# Substitutions in a minibinder against a jerboa odorant-binding protein-like target

The target is an odorant-binding protein-like protein from Jaculus jaculus.

Target sequence: MRSQATVRLEEIILSGDWHTIAIASSNEKKIEVDGPLRLYMRHLECSNGCEELAVTFFTHLNGFCQKITTFTKHIGNGTYRVHYEGDNKFEVMKHTGNCIAFGSINKDPFGKFTKLVFLVGKTRELDEEQKKKLEQVVEDKGIPKENIKYVLNTGTFTALPGALIYQPPDNASMSVHHLSKASKVRYHVLYESLQLSH

Starting binder sequence: MLTKKEEVERVFRELDEMFAEAAEDGDYDYDSYDDDYDEDSDSPWGQRVRFRSLKFELRHSESDEDFEFYLRKLKRFILRRLGR

Predicted structure:
């Protein structure tokens, strides 16, 4: 049970600048170059006693390198939740000085689950003892250790102008109830082109 | 036969352009869970996420059956934009 007089250990561990060292995934294609879950971590920021955790990373999205900040919510027992390319729950599996291993589960819009481990750190390389520890963490998450991808070249990304941190002016319904006539024609043409099956 | 995958990729490019045009107003909504919590979301964010997932599955399908399954999903995704 935490008290007000006790500094929250998660805040001390998590906040700061970080770099992705390695990623493991039950679906390796999701973390290949240009994969939707290949995240190049840069910064973590606790707020409100780590009830919110802002996660800032670079990723390749729609063919371009983009800097994204997501605002994740603590949902109990050290687990955080966020929508990014589906629904995600993640937690710290291990903290070893200058490294954090996050275990994550992604559920995509079609209900497919992917298990992941993100290793972030202050340094970019691991010695052999640290690699063996990572392999154990990855296997404890139920991911074959052969699925670990080491991220080597993270210092050369150039983000597109205007990092994707945007608060919309009013979240009044954005539902698509009236398309322009031109947009409806474009969608109809696309539908018809796909009807040309074998 | 190769035109089927080429046709799908052409459709992807056109849909990407249409979404980019819709995003010119700067309406990137990162407000959390309510917009993306299920498959029925019609928010701009939810539609973009769903579209990217369709692209991934169609590009990485492991069988003809998987490809056809997600192709039907792509067709339904387009129909929903027409109000059907």
């Amino acid at each position: 049970m935490r008290s007000q007089a006790t500094v929250r250990l998660e805040e001390i561990i998590l906040s700061g600048d970080w770099h992705t060292i390695a990623i493991a995934s039950s679906n390796e294609k999701k973390i290949e170059v240009d994969g939707p879950l290949r995240l190049y971590m840069r910064h973590l920021e606790c707020s409100n006693g780590c009830e919110e955790l802002a996660v800032t990373f670079f990723t390749h999205l729609n063919g371009f390198c983009q800097k994204i900040t997501t605002f994740t919510k603590h949902i109990g027992n050290g687990t955080y939740r966020v929508h990014y390319e589906g629904d995600n729950k993640f937690e710290v599996m291990k903290h070893t000085g200058n490294c954090i291993a996050f275990g994550s589960i992604n559920k995509d819009p079609f209900g497919k689950f992917t298990k992941l481990v993100f290793l972030v750190g202050k340094t970019r390389e691991l010695d052999e003892e640290q690699k063996k520890k990572l392999e154990q963490v990855v296997e404890d998450k139920g991911i074959p250790k052969e699925n670990i991808k080491y991220v080597l070249n993270t210092g050369t990304f150039t983000a597109l102008p205007g990092a994707l941190i945007y608060q919309p002016p009013d979240n009044a319904s954005m539902s698509v109830h009236h398309l322009s006539k031109a947009s409806k024609v474009r969608y109809h043409v696309l539908y018809e082109s796909l009807q040309l099956s074998h | 036969m190769l035109t089927k995958k080429e046709e799908v990729e052409r459709v992807f490019r056109e849909l990407d352009e249409m979404f980019a045009e819709a995003a010119e107003d700067g309406d990137y909504d990162y407000d959390s869970y309510d917009d993306d919590y299920d498959e029925d979301s019609d928010s701009p964010w939810g539609q973009r996420v769903r579209f990217r997932s369709l692209k991934f599955e169609l590009r990485h399908s492991e069988s003809d059956e998987d490809f056809e399954f997600y192709l039907r999903k792509l067709k339904r995704f387009i129909l929903r934009r027409l109000g059907r």

Every structure and every effect on binding here is a computational prediction, not a measurement.

## Step 1: E7A/L54Q

Is the interaction with the target likely to be reinforced by E7A/L54Q in the binder?

Result: No, likely undermined severely. In the starting binder, E7 hydrogen-bonds to target S193 and L54 rests against target F110. The variant cannot be placed reliably on the target. A polar glutamine may be a poor partner for the F110 ring, but either substitution could be responsible. The starting design stays.

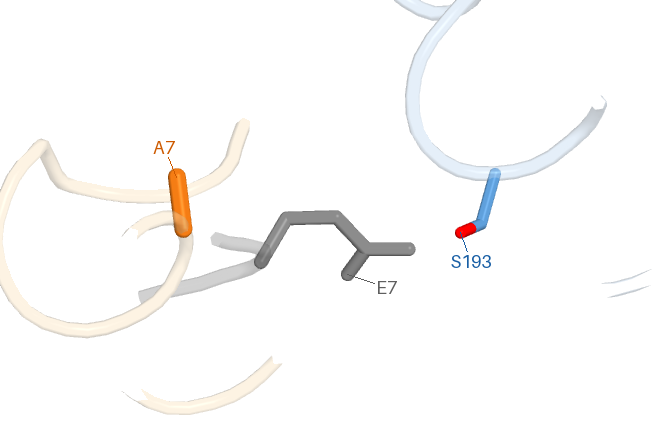
E7A near target S193, with the variant laid onto the earlier pose, the old side chain gray, the new one orange and the target blue. Dashes in these pictures mark polar contacts in a single prediction; the discussion ignores those that don't recur across predictions.

## Step 2: Y30S/K75L

Quick sanity check on Y30S/K75L: gain, loss, or wash?

Result: A large predicted loss. Binder K75 lies against target Y191 and L194 and hydrogen-bonds to Q195, a bond that a leucine side chain cannot make. The binder docks differently, with its L75 against target S193 and its previously free position 30 grazing target F71. The missing bond may contribute, and neither substitution is kept.

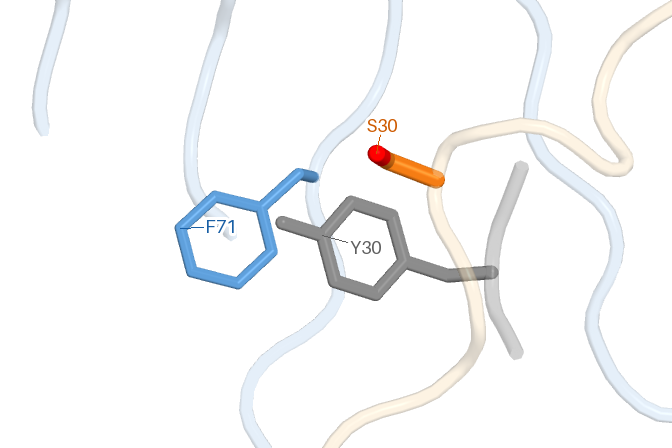
Y30S near target F71, with the old binder laid onto the new pose.

## Step 3: R52Y

How does R52Y look for binding?

Result: Poor; predicted binding deteriorates sharply. R52, in the binder's second helix, leans on target L61 and forms a salt bridge with E85. With tyrosine, no dependable pose emerges, suggesting that an aromatic ring cannot stand in for the charge pair. R52 stays.

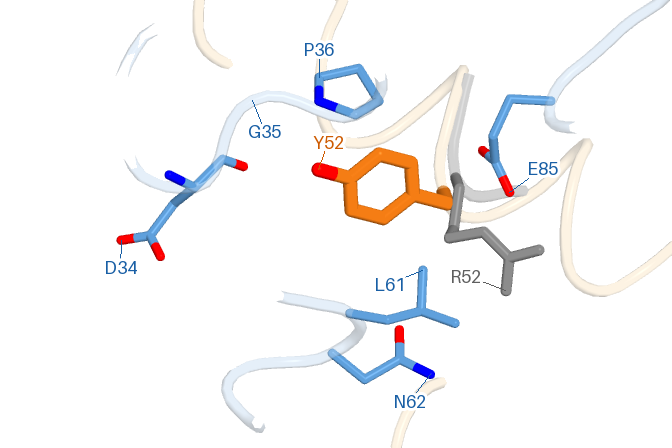
R52Y laid onto the earlier pose, near target P36, L61, N62 and E85.

## Step 4: M18Y/K75F

Is M18Y/K75F likely to reinforce the interaction?

Result: No, it is likely undermined. Binder position 18, in the first helix, trades target R186 and Y187 for L179. Binder F75 meets target Y187, L190 and Y191 but lacks the bond to Q195. The pose shifts and binder V11 leaves target L190 and L194, so the added rings may disturb the fit along this target helix. Both are dropped.

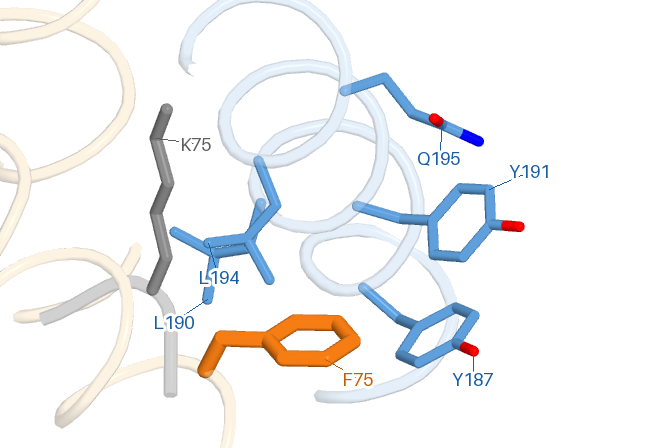
K75F among target Y187, L190, Y191, L194 and Q195.

## Step 5: E7A/G26I

Quick check on E7A/G26I: gain, loss, or wash?

Result: A predicted gain. Binder loop residue G26 has no stable partner, whereas isoleucine reaches the hydrophobic target residues M174 and V176. Binder A7 gives up the hydrogen bond to target S193, while binder L2 and K4 gain backbone hydrogen bonds with target H198. The credit cannot be divided, though tolerance of E7A here points to L54Q as the likelier problem in step 1. Both substitutions carry forward.

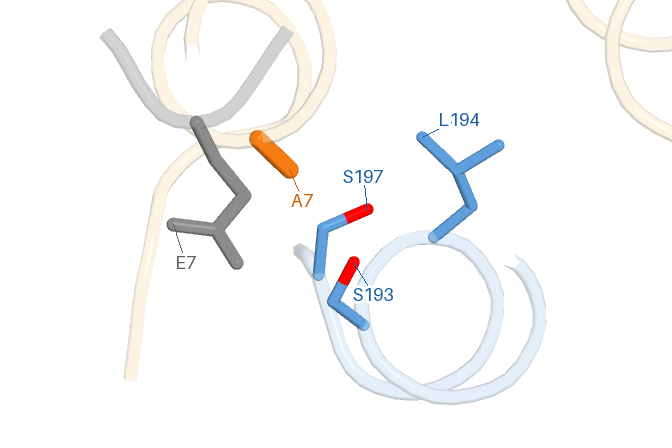
E7A beside target S193, L194 and S197.

## Step 6: L2M/V8K

How does L2M/V8K look for binding?

Result: Poor; modelled binding falls far below that of the best design so far. Binder L2 bonds through its backbone to target H198, and binder V8 brushes target L194, but neither replacement holds a contact. The pose shifts, and binder M1 and K4 also let go of H198. A charge near target L194 might unsettle this end, although V8K is not tested alone. Neither is kept.

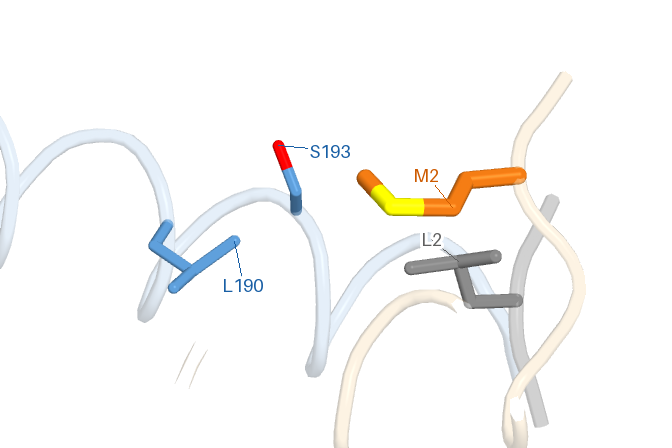
L2M with target L190 and S193.

## Step 7: D29E

Is the interaction likely to be reinforced by D29E?

Result: No, likely undermined. Binder loop residue D29 only skims target P169 and N171 to S173, while the longer glutamate settles against target F71. Binder D34 loses a hydrogen bond to target H83, and binder D35 a salt bridge to target R81. Even with the charge preserved, the loop seems to rearrange at a cost. D29 stays.

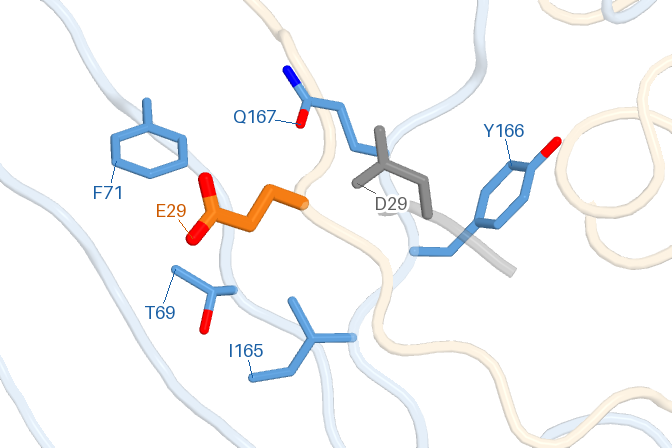
D29E near target T69, F71 and I165 to Q167, with the old binder laid onto the new pose.

## Step 8: S53A

Quick sanity check on S53A: gain, loss, or wash?

Result: A computed gain. Serine and alanine at this position in the binder's second helix both sit against target P109 and F110. Removing the hydroxyl plausibly suits those nonpolar rings, and alanine also favors helix formation. Elsewhere, binder D16 and K55 gain hydrogen bonds to target N62. S53A joins the best design so far.

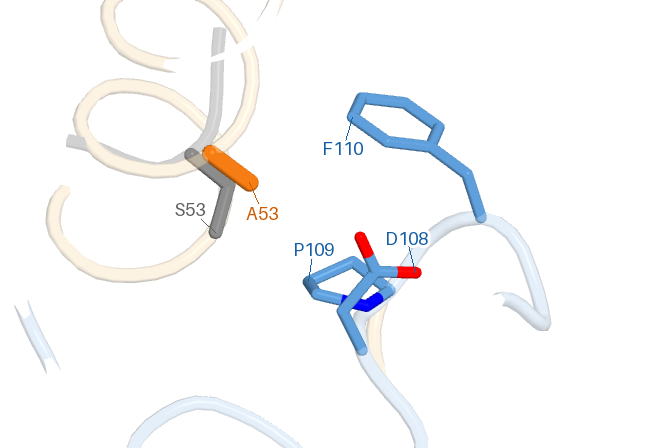
S53A beside target D108, P109 and F110.

## Step 9: F56E

How does F56E look for binding?

Result: Poor; predicted binding deteriorates greatly. F56, in the binder's second helix, nestles against target K29, K30 and P36, and the glutamate variant has no reliable placement. Although lysines might seem to invite an acid, this patch probably needs a ring against the proline and the lysines' hydrocarbon stems. F56 stays.

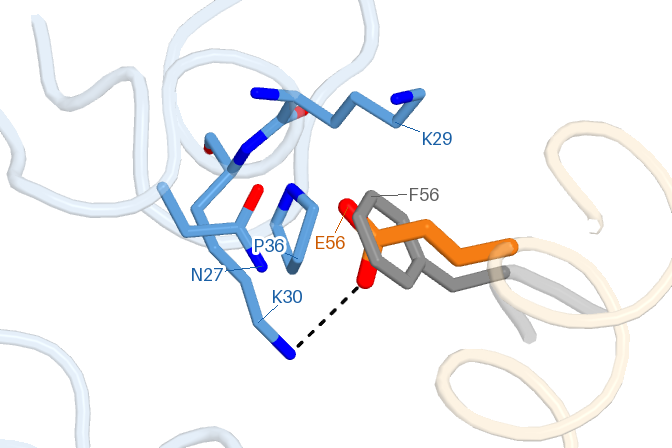
F56E with target N27, K29, K30 and P36.

## Step 10: K4M

Is K4M likely to reinforce the interaction?

Result: No, it is likely left as is. Binder K4 touches target S197 and shares a backbone hydrogen bond with H198. In a shifted pose, methionine lies against target L194 and S197, and the backbone bonds to H198 disappear. New hydrophobic contact may offset that loss. K4M is not adopted.

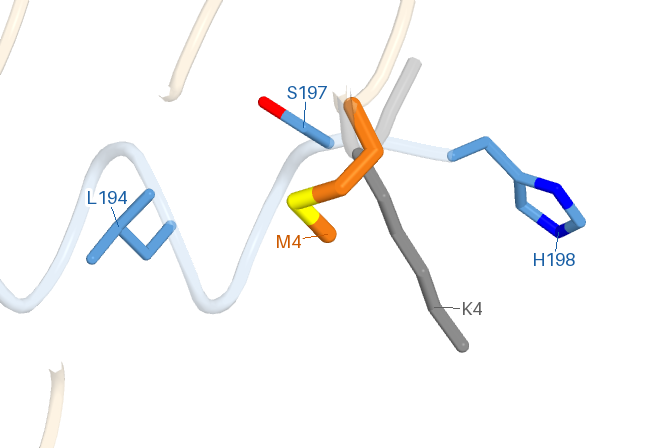
K4M beside target L194, S197 and H198.

## Step 11: E14D/L15F

Is E14D/L15F a gain, a loss, or a wash?

Result: A predicted wash. In the binder's first helix, D14 replaces the salt bridge to target R186 with a hydrogen bond involving the backbone and still touches L190. Binder F15 covers target Y187 and L190 just as leucine does. Keeping the same partners may explain the even outcome. Neither is carried forward.

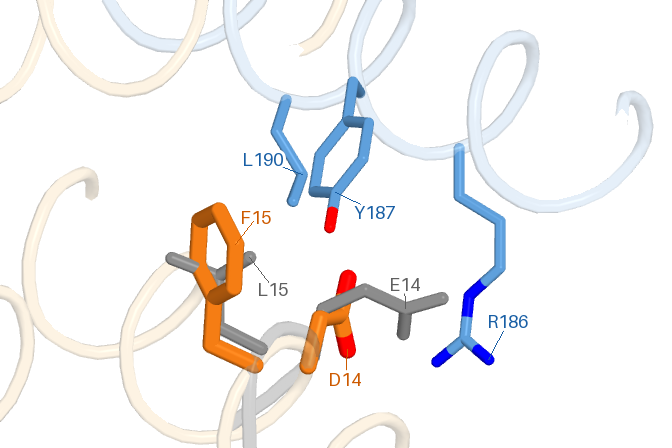
E14D/L15F with target R186, Y187 and L190.

## Step 12: E21D

How does E21D look for binding?

Result: Unremarkable, with predicted binding about unchanged. The shorter acid in the binder's first helix keeps the salt bridge to target R186 despite a shift in pose, so either length appears to serve. E21 stays.

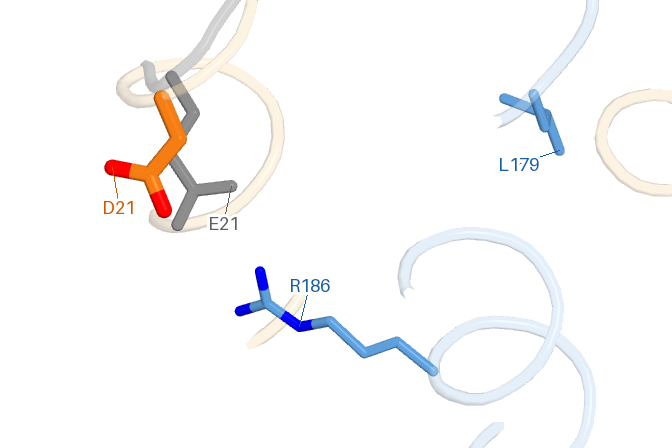
E21D near target L179 and R186.

## Step 13: Y37H/P44L

Is the interaction likely to be reinforced by Y37H/P44L?

Result: Yes, likely reinforced. P44, early in the binder's second helix, has no lasting contact, whereas leucine reaches target V176. Binder loop residue H37 touches target H83 more lightly than tyrosine does. As the pose shifts, binder W45 meets target L61, and binder R48 takes over from D16 and K55 in bonding to target N62. The added hydrophobic contact is a plausible cause, but the substitutions are not separated. Both carry forward.

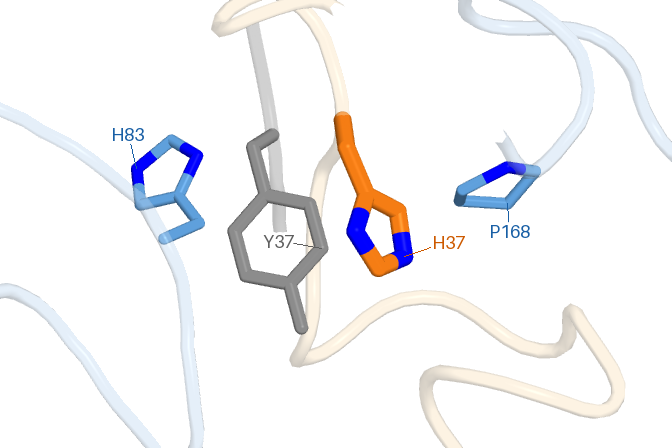
Y37H near target H83 and P168, with the old binder laid onto the new pose.

## Step 14: D29E/V49L

Quick check on D29E/V49L: gain, loss, or wash?

Result: A predicted loss. Binder position 29 has no stable contact with either acid. In the second helix, V49 touches target E85, and leucine extends to G86 and P109, but the pose moves and binder E39 and W45 lose target H83 and L61, respectively. D29E is already unfavorable alone in step 7, so leucine's share is uncertain. Both are dropped.

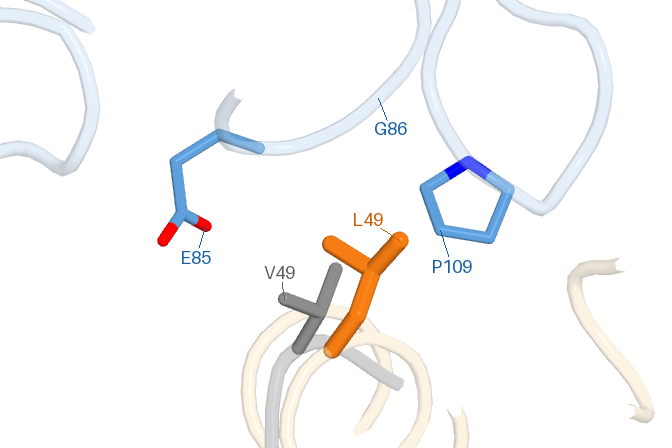
V49L beside target E85, G86 and P109.

## Step 15: Y28F/S32G

How does Y28F/S32G look for binding?

Result: Unremarkable, with little change expected. Binder Y28 rests on target P169 and M174, while phenylalanine only grazes I165. Binder G32 loses serine's faint touch on target Q167. These loop contacts seem to matter little, or a new one between binder W45 and target L164 compensates. Neither substitution is kept.

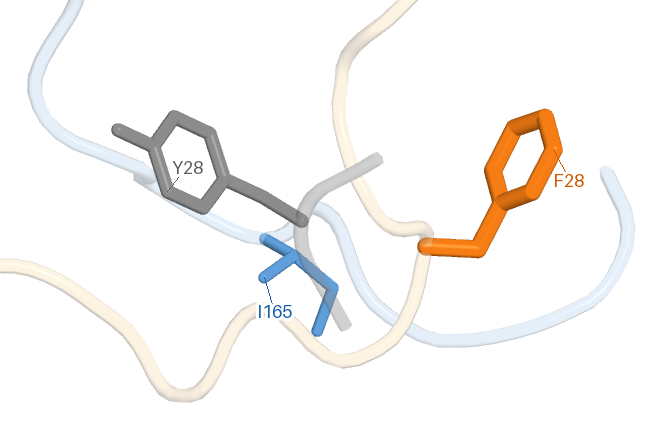
Y28F near target I165, with the old binder laid onto the new pose.

## Step 16: D27E/Y28F

Is D27E/Y28F likely to reinforce the interaction?

Result: No, it is likely left as is. Binder position 27 has no steady partner before or after, and F28 loses tyrosine's contacts with target P169 and M174. This again suggests that those contacts are dispensable. The best design so far stands.

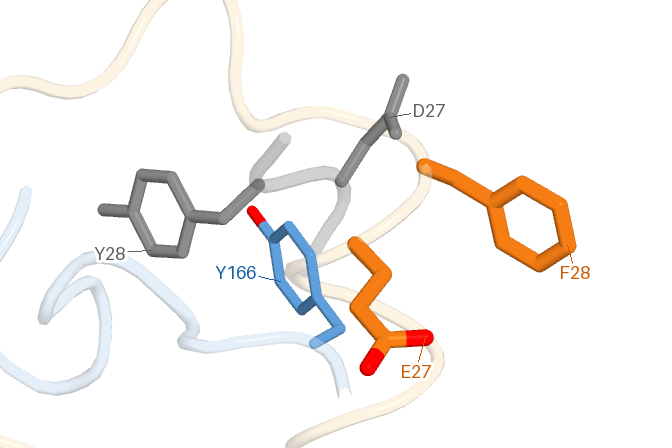
D27E/Y28F near target Y166, with the old binder laid onto the new pose.

## Step 17: V49L/K75A

Quick sanity check on V49L/K75A: gain, loss, or wash?

Result: A modelled loss. In the binder's third helix, A75 keeps target Y191 but loses L194 and the hydrogen bond to Q195. Binder L49 adds target P109, while binder E39 parts from target H83 and G86. Every variant with V49L or without K75 fares worse, yet each carries another substitution, so either could be responsible. Neither is kept.

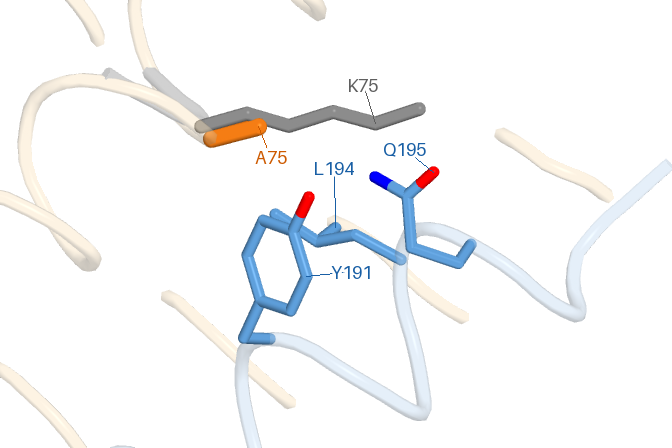
K75A beside target Y191, L194 and Q195.

## Step 18: E14R/R50L

How does E14R/R50L look for binding?

Result: Unremarkable, with computed binding about the same. Binder R14 loses the salt bridge to target R186 but still lies against L190, and binder L50 contacts target F110 as arginine does. Nonpolar contact may matter more than charge at both positions, unless opposing effects cancel. The pair is not adopted.

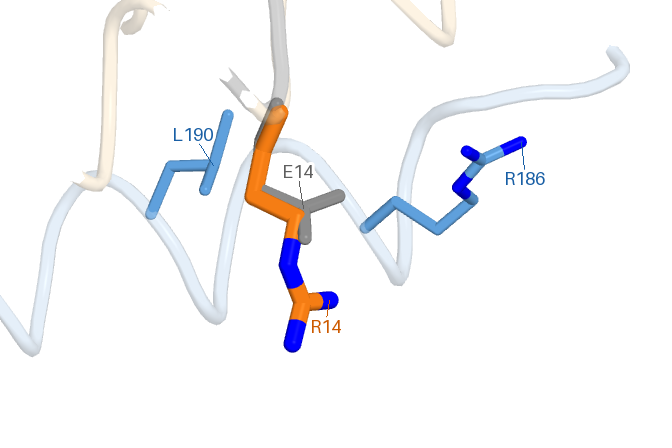
E14R with target R186 and L190.

## Which design comes out best?

The best design carries E7A/G26I/Y37H/P44L/S53A. It is predicted to bind far better than the starting design, with a confidently modelled interface.

Final binder sequence: MLTKKEAVERVFRELDEMFAEAAEDIDYDYDSYDDDHDEDSDSLWGQRVRFRALKFELRHSESDEDFEFYLRKLKRFILRRLGR

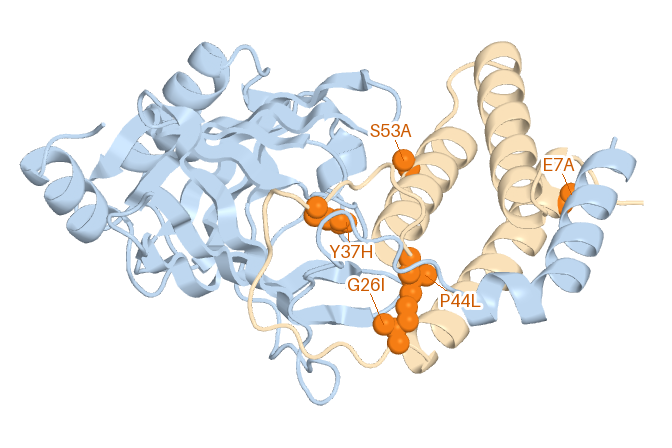
The final complex, with the target pale blue, the binder pale orange and the side chains that differ from the start as orange spheres.

## What does this target want from a binder?

The clearest preferences lie in the binder's second helix. The predictions favor arginine at 52 for target E85, phenylalanine at 56 for target K29, K30 and P36, and a small nonpolar residue at 53 for target P109 and F110. Leucine at 54 probably matters against F110 too.

Along the target helix from K184 to Q195, the favored design places hydrophobic V11, L15, M18, I78 and L82, with binder K75 offering both a long stem and a hydrogen bond. Hydrophobic side chains at binder positions 26 and 44, facing target V176, accompany predicted gains, though only in paired substitutions. Binder positions 4, 14, 15, 21, 27, 28, 32 and 50 tolerate the replacements tried.

The predictions disfavor tyrosine at binder position 52 and glutamate at 56 or 29. With less certainty about the individual cause, they also disfavor replacing K75, making 54 polar, enlarging 18 or 49, and introducing L2M/V8K.